Interviewer: Which surface of the target does this binder cover?

Designer: The target is a C_GCAxxG_C_C family protein from Bacillota, and the site is a patch of loops and helices rich in lysine. A 73-residue minibinder covers it mainly with its first helix, helped by its fourth helix and the loop that follows. All structures and binding effects here are computed estimates that would need experimental confirmation.

Interviewer: The target sequence is: MSHIEKAKELRAIVTPHYNCAQAVVIPFAQEAGLTDEQAYNIARNFGAGMKMGSVCGGITGGLMVLGLFGVDDPATIKAYYKHFTDHHDGLLNCKDLLAVSAKKGEVKKTHCDGMVYEAIMAVETILKEKGKIA

The starting binder is: DNESDLEMRVFWFIDYTDSYFPVGEKIPFSEIKEILVDFLRKNGIDPKEFESMPNYEDKLKEILRKYGIPIYN

Structure prediction before any mutation:
Amino acid sequence: MSHIEKAKELRAIVTPHYNCAQAVVIPFAQEAGLTDEQAYNIARNFGAGMKMGSVCGGITGGLMVLGLFGVDDPATIKAYYKHFTDHHDGLLNCKDLLAVSAKKGEVKKTHCDGMVYEAIMAVETILKEKGKIA
Amino acid sequence: DNESDLEMRVFWFIDYTDSYFPVGEKIPFSEIKEILVDFLRKNGIDPKEFESMPNYEDKLKEILRKYGIPIYN
Repeated sequence: MSHIEKAKELRAIVTPHYNCAQAVVIPFAQEAGLTDEQAYNIARNFGAGMKMGSVCGGITGGLMVLGLFGVDDPATIKAYYKHFTDHHDGLLNCKDLLAVSAKKGEVKKTHCDGMVYEAIMAVETILKEKGKIA
Repeated sequence: DNESDLEMRVFWFIDYTDSYFPVGEKIPFSEIKEILVDFLRKNGIDPKEFESMPNYEDKLKEILRKYGIPIYN
């Protein structure tokens, strides 16, 4: 099962709830040496922009995955953030992204799931380039 | 203040329950309101703290729409 297919599965579950950050991290958990339960708990407070409308949970979830694979060099992290700001009008914060999305007529779930998939793809590209995954 | 607190609690609520509200369908406001009450109670918050606000229902609808929750009356 691909990382995105796993994330789609998690985001379709009503109970228990899987937030955006959990949906990004859990698909990589076992490859990174974590149980699914550990990944769930590490990311549990990062939904809704760390519960304060701050940086999108998909984006912070991706940072957690990069960190789990030992990827932390400033150039890579800068490029990771630039990917999102380039595609989202310079915005990173959950509440700002949602407000813009809602003005375009998009439903929150559609927007948030899109951010999850975008973050997974960005992380996969980085991890493959760094030789961390196949 | 109470308005900022309400907005933050609703923001957490809609994130926590976003898989409950499927894409492409509007949800009755009364149903969302009941689910929010249960969410607040589970988190140790008396719903009366917000329900006593002037224009509470209008403000709640405003916040839900602001963050992309499709509702109808």

How do they meet?

Designer: Binder Asp15 forms a salt bridge with target Lys108, and binder Asp18 pairs with both that lysine and target Arg11. Binder Phe11, Trp12, Tyr16 and Tyr67 lay aromatic rings against the surrounding surface. This design is the initial running best, and every mutation is in the binder.

Interviewer: Is Val23 to Trp an upgrade over the running best?

Designer: No, it's a predicted downgrade. This loop valine touches target Lys109, and tryptophan extends to target Thr110 and Asp113 too. But binder Asp15 loses its salt bridge, and binder Tyr16 stops resting against target His17. The bulky ring may gain its contacts by shifting the first helix.

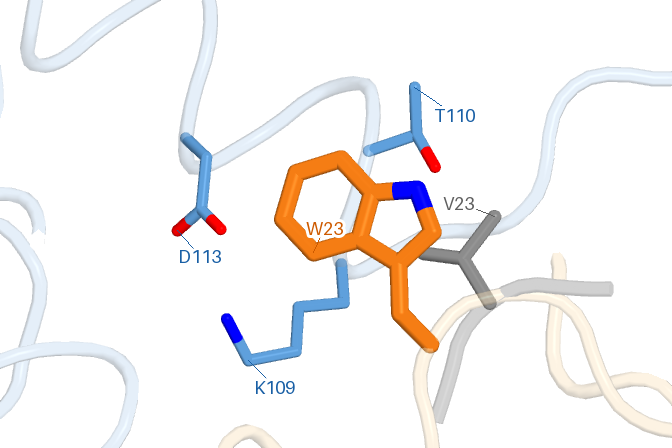
Val23 to Trp beside target Lys109, Thr110 and Asp113, with the old side chain gray, the new one orange and target residues blue. Dashes in these pictures mark polar contacts in a single prediction; only those that persist from model to model count as bonds in the text.

Interviewer: Would the Ile27 to Thr mutant be preferred for engaging the target?

Designer: No, the running best is predicted to bind better. Neither residue at this loop position keeps contact with the target, and binder Ser19 actually gains contacts with target Ile13 and Val14. The contacts don't explain the decline.

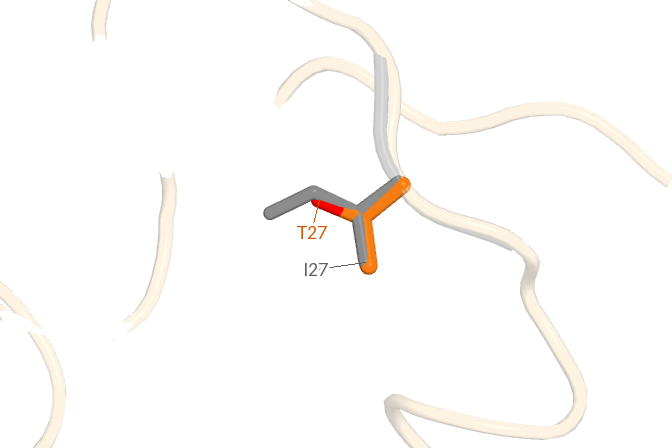
Ile27 to Thr, with no target residue close enough to draw.

Interviewer: Do Met8 to Leu, Asp15 to Thr, Tyr20 to Phe and Ile69 to Val together strengthen or weaken the complex?

Designer: They weaken it greatly in the prediction. Binder Thr15 lacks aspartate's salt bridge to target Lys108 and its hydrogen bond to the backbone of target Ala48. Binder positions 8 and 69 lose target Met52 and Lys108 respectively, while Phe20 preserves the contact with target Val14. The missing carboxylate is a plausible cause, though it isn't isolated.

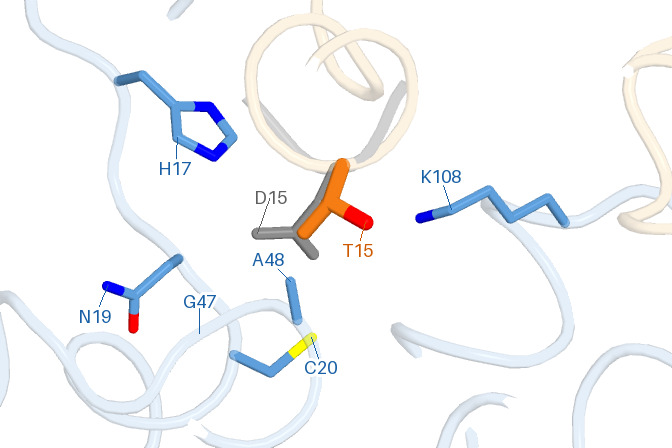
Asp15 to Thr among target His17, Gly47, Ala48 and Lys108.

Interviewer: Is Lys66 to Ile a favourable change for binding?

Designer: No, it's predicted to be unfavourable. Both side chains, on the fourth helix, only graze target Leu98, Ala99 and Ala102. Binder Glu7 gains a salt bridge with target Lys95 and binder Ser19 gains contacts, but Asp15 loses its bridge to target Lys108, so the harm may be indirect.

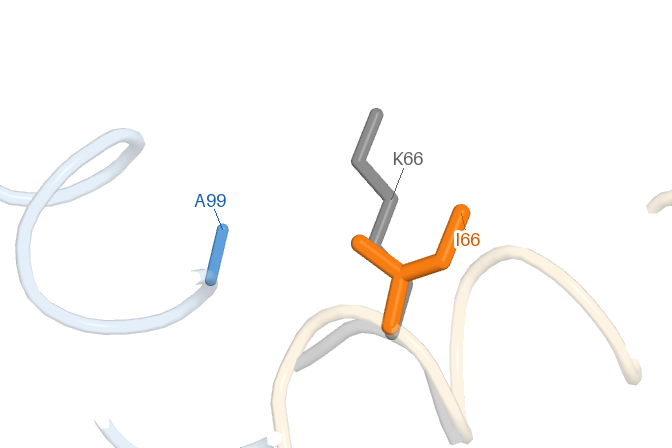
Lys66 to Ile near target Ala99.

Interviewer: Take Trp12 to Lys, Asp18 to Gly, Tyr20 to Leu and Val23 to Lys. Would skipping this mutant mean missing a better binder?

Designer: No, predicted binding declines sharply. Both salt bridges from binder position 18 vanish, as does the hydrogen bond from position 12 to the backbone of target Lys51. Positions 20 and 23 let go of the target, and binder Asp15 loses its hydrogen bonds. Removing an acid and adding lysines probably suits this positive surface poorly, and glycine may loosen the helix.

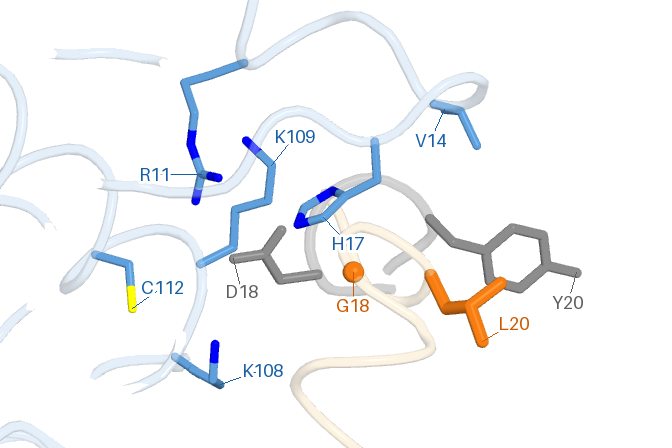
Asp18 to Gly and Tyr20 to Leu near target Arg11, Val14, His17, Lys108 and Lys109.

Interviewer: Is combining Asp15 to Leu, Ser19 to Trp, Tyr67 to Phe and Pro70 to Phe an upgrade?

Designer: No, it's a large predicted downgrade, and the binder can't be placed reliably. In the running best, Asp15 and Ser19 hydrogen-bond to the target backbone, Tyr67 lies against target Lys95 and Leu98, and Pro70 meets target Val107. Replacing the polar pair with hydrophobic residues may be costly, but there are no dependable new contacts to check.

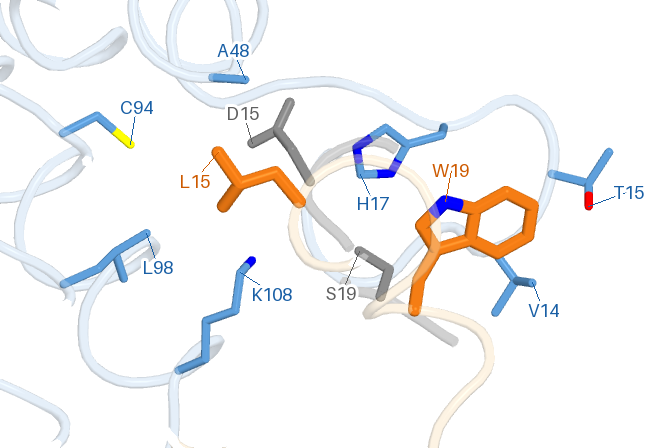
Asp15 to Leu and Ser19 to Trp with target Val14, His17, Ala48 and Lys108.

Interviewer: Would a mutant with Met8 to Lys, Trp12 to Gln, Tyr20 to Trp and Lys66 to Met be preferred?

Designer: No, the running best is expected to bind better. Binder positions 8 and 20 lose target Met52 and Val14, Gln12 only brushes target Lys51, and Met66 stays marginal. Binder Asp15 also loses its salt bridge, and a new one between binder Glu7 and target Lys95 apparently doesn't compensate.

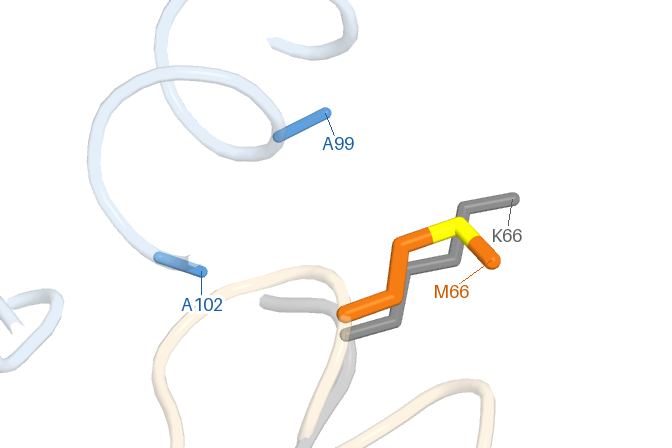
Lys66 to Met near target Ala99 and Ala102.

Interviewer: Do Asp15 to Gln, Tyr16 to Ser, Asp18 to Arg and Pro70 to Val strengthen or weaken the complex?

Designer: They're predicted to weaken it severely, leaving no trustworthy bound arrangement. Both acids that pair with target Lys108 are gone, along with the ring against target His17. An arginine facing target Arg11 and Lys108 could repel them, though its share of the loss is unknown.

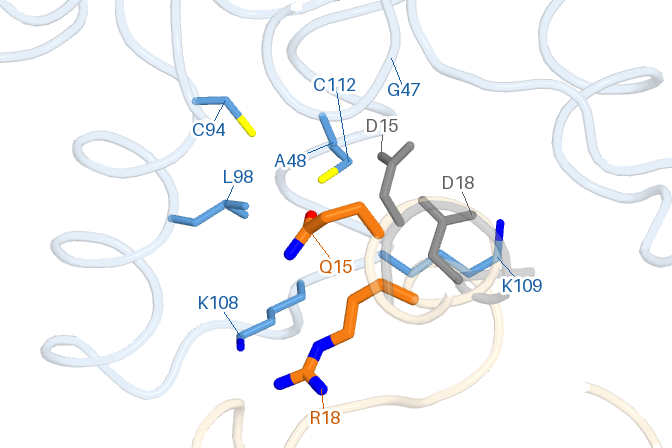
Asp15 to Gln and Asp18 to Arg with target Gly47, Ala48, Lys108 and Lys109.

Interviewer: Are Met8 to Arg, Tyr16 to Phe, Asp18 to His and Phe21 to Ile favourable together?

Designer: No, the computed effect is unfavourable. Binder His18 touches target Arg11 and Lys109 but forms neither of aspartate's salt bridges. Phe16 stays against target His17 without the backbone hydrogen bond, Arg8 loses target Met52, and position 21 remains off the interface. Contact alone may be a poor substitute for charge pairing.

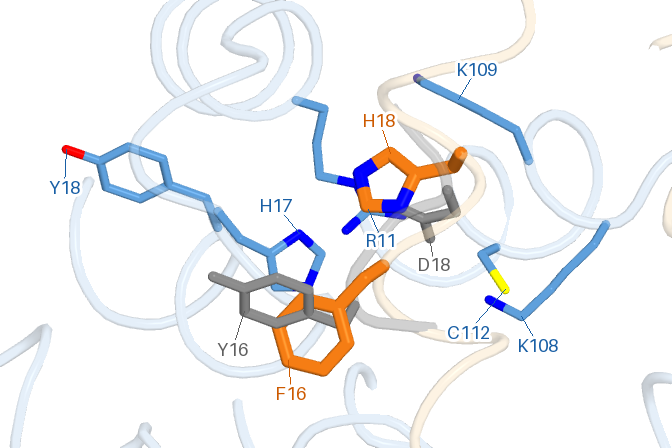
Asp18 to His and Tyr16 to Phe near target Arg11, His17, Lys108 and Lys109.

Interviewer: Would leaving out Ser19 to Trp mean missing a better binder?

Designer: No, predicted binding falls steeply. This first-helix serine hydrogen-bonds to the backbone of target Arg11. Tryptophan gives that up to lean on target Val14 and His17, while binder Tyr16 loses its hold on that histidine. The large ring seems to crowd out a neighbour.

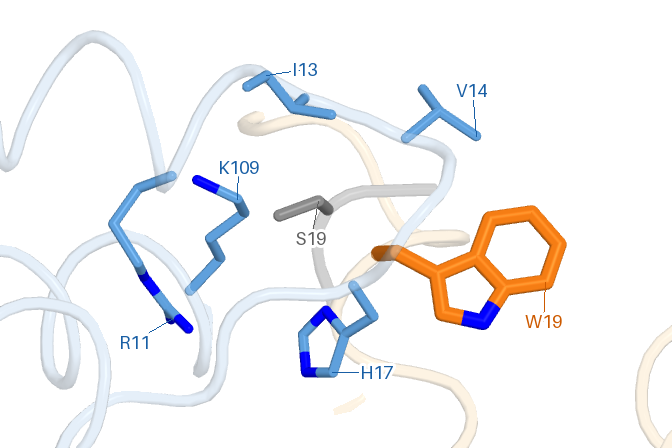
Ser19 to Trp beside target Arg11, Val14 and His17.

Interviewer: Is Ser19 to Arg an upgrade?

Designer: No, it's a modelled downgrade. Arginine touches target His17 but also forfeits serine's hydrogen bond. Binder Asp15 loses its salt bridge, and both it and binder Tyr16 lose a hydrogen bond. Together with tryptophan, this suggests the position needs something small and polar.

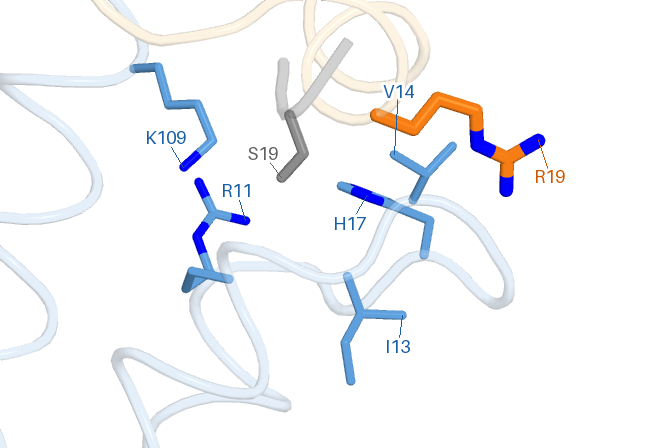
Ser19 to Arg beside target Arg11, Val14 and His17.

Interviewer: Would the Trp12 to Asn mutant be preferred?

Designer: Yes, it's predicted to bind far better and becomes the running best. Like tryptophan, this first-helix asparagine touches target Lys51 and hydrogen-bonds to its backbone. Elsewhere, contacts with target Gly47 and Leu98 drop away, so the contacts don't explain the gain. Perhaps a compact amide makes the same bond with less bulk to accommodate.

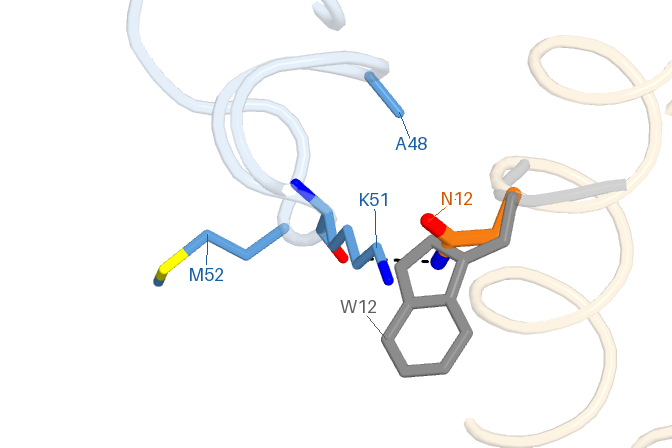
Trp12 to Asn beside target Ala48, Lys51 and Met52.

Interviewer: With Asn12 carried forward, do Met8 to Trp, Tyr16 to Thr, Asp18 to Val and Lys66 to Glu strengthen or weaken the complex?

Designer: They weaken the predicted complex drastically, and the binder's placement becomes uncertain. Valine cannot replace the salt bridges to target Arg11 and Lys108, and the side chains meeting target Met52 and His17 change too. Valine and threonine also tend to destabilise helices, which may contribute.

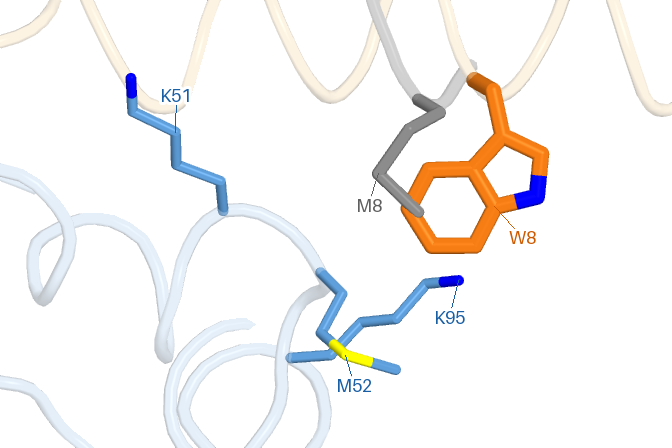
Met8 to Trp, with the mutant laid onto the earlier design's pose, near target Lys51, Met52 and Lys95.

Interviewer: Is Tyr67 to Val a favourable change?

Designer: No, it's predicted to be strongly unfavourable. This fourth-helix tyrosine rests on target Lys95, whereas valine merely skims target Leu98 and Lys108. Binder Asp15 loses its salt bridge and binder Tyr16 its backbone hydrogen bond, suggesting that the ring helps seat the whole binder.

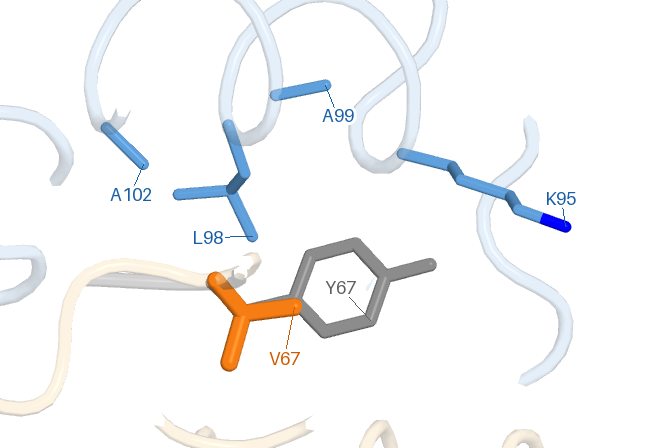
Tyr67 to Val near target Lys95, Leu98, Ala99 and Ala102.

Interviewer: Take Arg9 to Tyr, Phe11 to Leu, Tyr16 to Glu and Lys66 to Leu. Would skipping this mutant mean missing a better binder?

Designer: Yes, it's predicted to bind better, and all four mutations join the running best. Binder Glu16 keeps the backbone hydrogen bond to target His17 and adds a salt bridge with target Lys51. Leu66 settles against target Ala99, which lysine only grazes. Leu11 retains just target Ala48 from phenylalanine's broad footprint, and position 9 stays out of contact. A more negative binder plausibly suits this site, but no single mutation can take the credit.

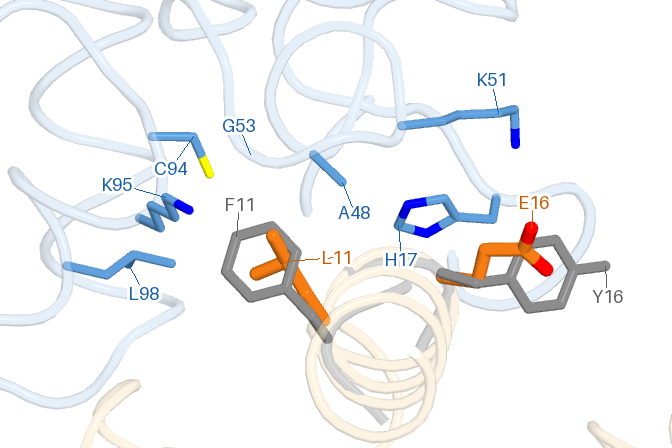
Phe11 to Leu and Tyr16 to Glu among target His17, Ala48, Lys51, Cys94 and Leu98.

Interviewer: Is adding Asn2 to Lys, Ser4 to Lys, Tyr56 to Phe and Glu62 to Asn an upgrade?

Designer: No, it's a sideways move in predicted binding, so the running best stays. These positions in the first and fourth helices have no lasting target contact before or after. Added positive charge seems tolerable away from the interface.

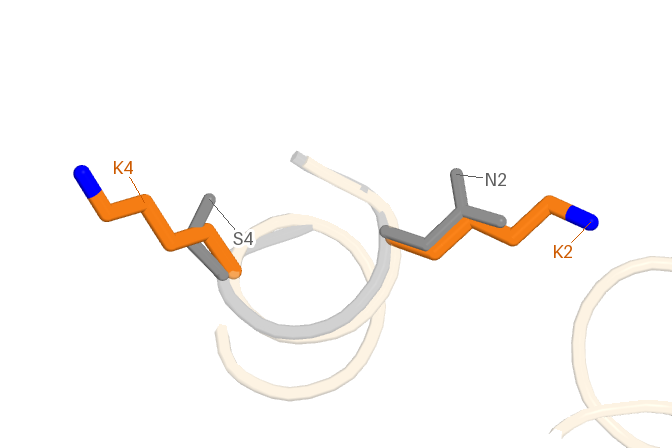
Asn2 to Lys and Ser4 to Lys, with no target residue close enough to draw.

Interviewer: Would a mutant with Leu11 to Phe, Asn12 to Trp, Glu16 to Asn and Leu66 to Ile be preferred?

Designer: No, the running best is predicted to bind far better. Binder Phe11 regains its broad footprint, but Trp12 and Asn16 lack the hydrogen bond and salt bridge to target Lys51, and Ile66 hardly reaches target Ala99. Binder Asp15 and Gly68 also lose their polar links to target Lys108. The extra hydrophobic contact apparently can't offset those losses.

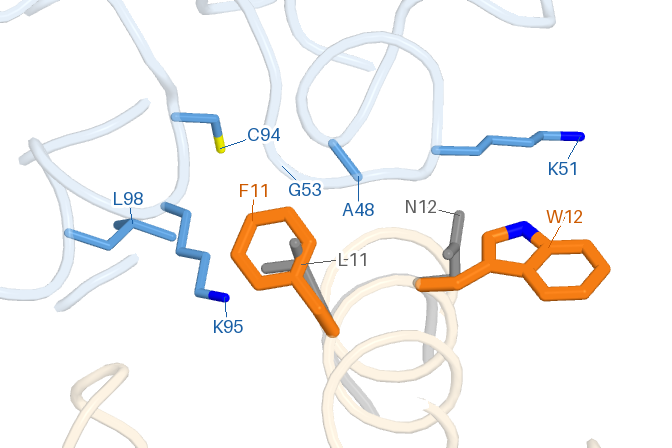
Leu11 to Phe and Asn12 to Trp among target Ala48, Lys51, Cys94 and Leu98.

Interviewer: Which design is best overall?

Designer: The one carrying Arg9 to Tyr, Phe11 to Leu, Trp12 to Asn, Tyr16 to Glu and Lys66 to Leu. It's predicted to bind far better than the start, with a confidently modelled interface.

Its sequence is: DNESDLEMYVLNFIDETDSYFPVGEKIPFSEIKEILVDFLRKNGIDPKEFESMPNYEDKLKEILRLYGIPIYN

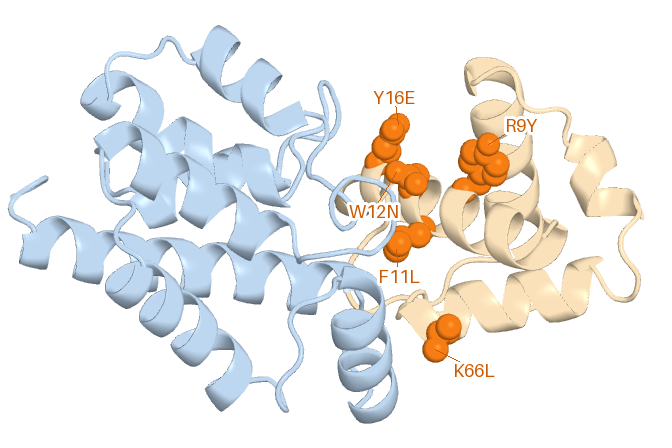
The whole final complex, with the target pale blue, the binder pale orange and side chains that differ from the start as orange spheres.

Interviewer: What does this target want from a binder?

Designer: The predictions favour an acidic face on the first helix: Asp15 for target Lys108, Asp18 for target Arg11 and Lys108, and probably Glu16 for target Lys51. They favour compact polar residues that bond to the target backbone, namely Asn12 and Ser19. On the fourth helix they favour the ring of Tyr67 and possibly the hydrophobic Leu66, followed by Gly68 bonding backbone to backbone with target Lys108.

They disfavour bulk at binder position 19, tryptophan at 12 or 23, and valine at 67. Every mutant replacing Asp15 or Asp18 also fares worse, though always alongside other mutations. New contacts look like a poor trade when they cost those salt bridges.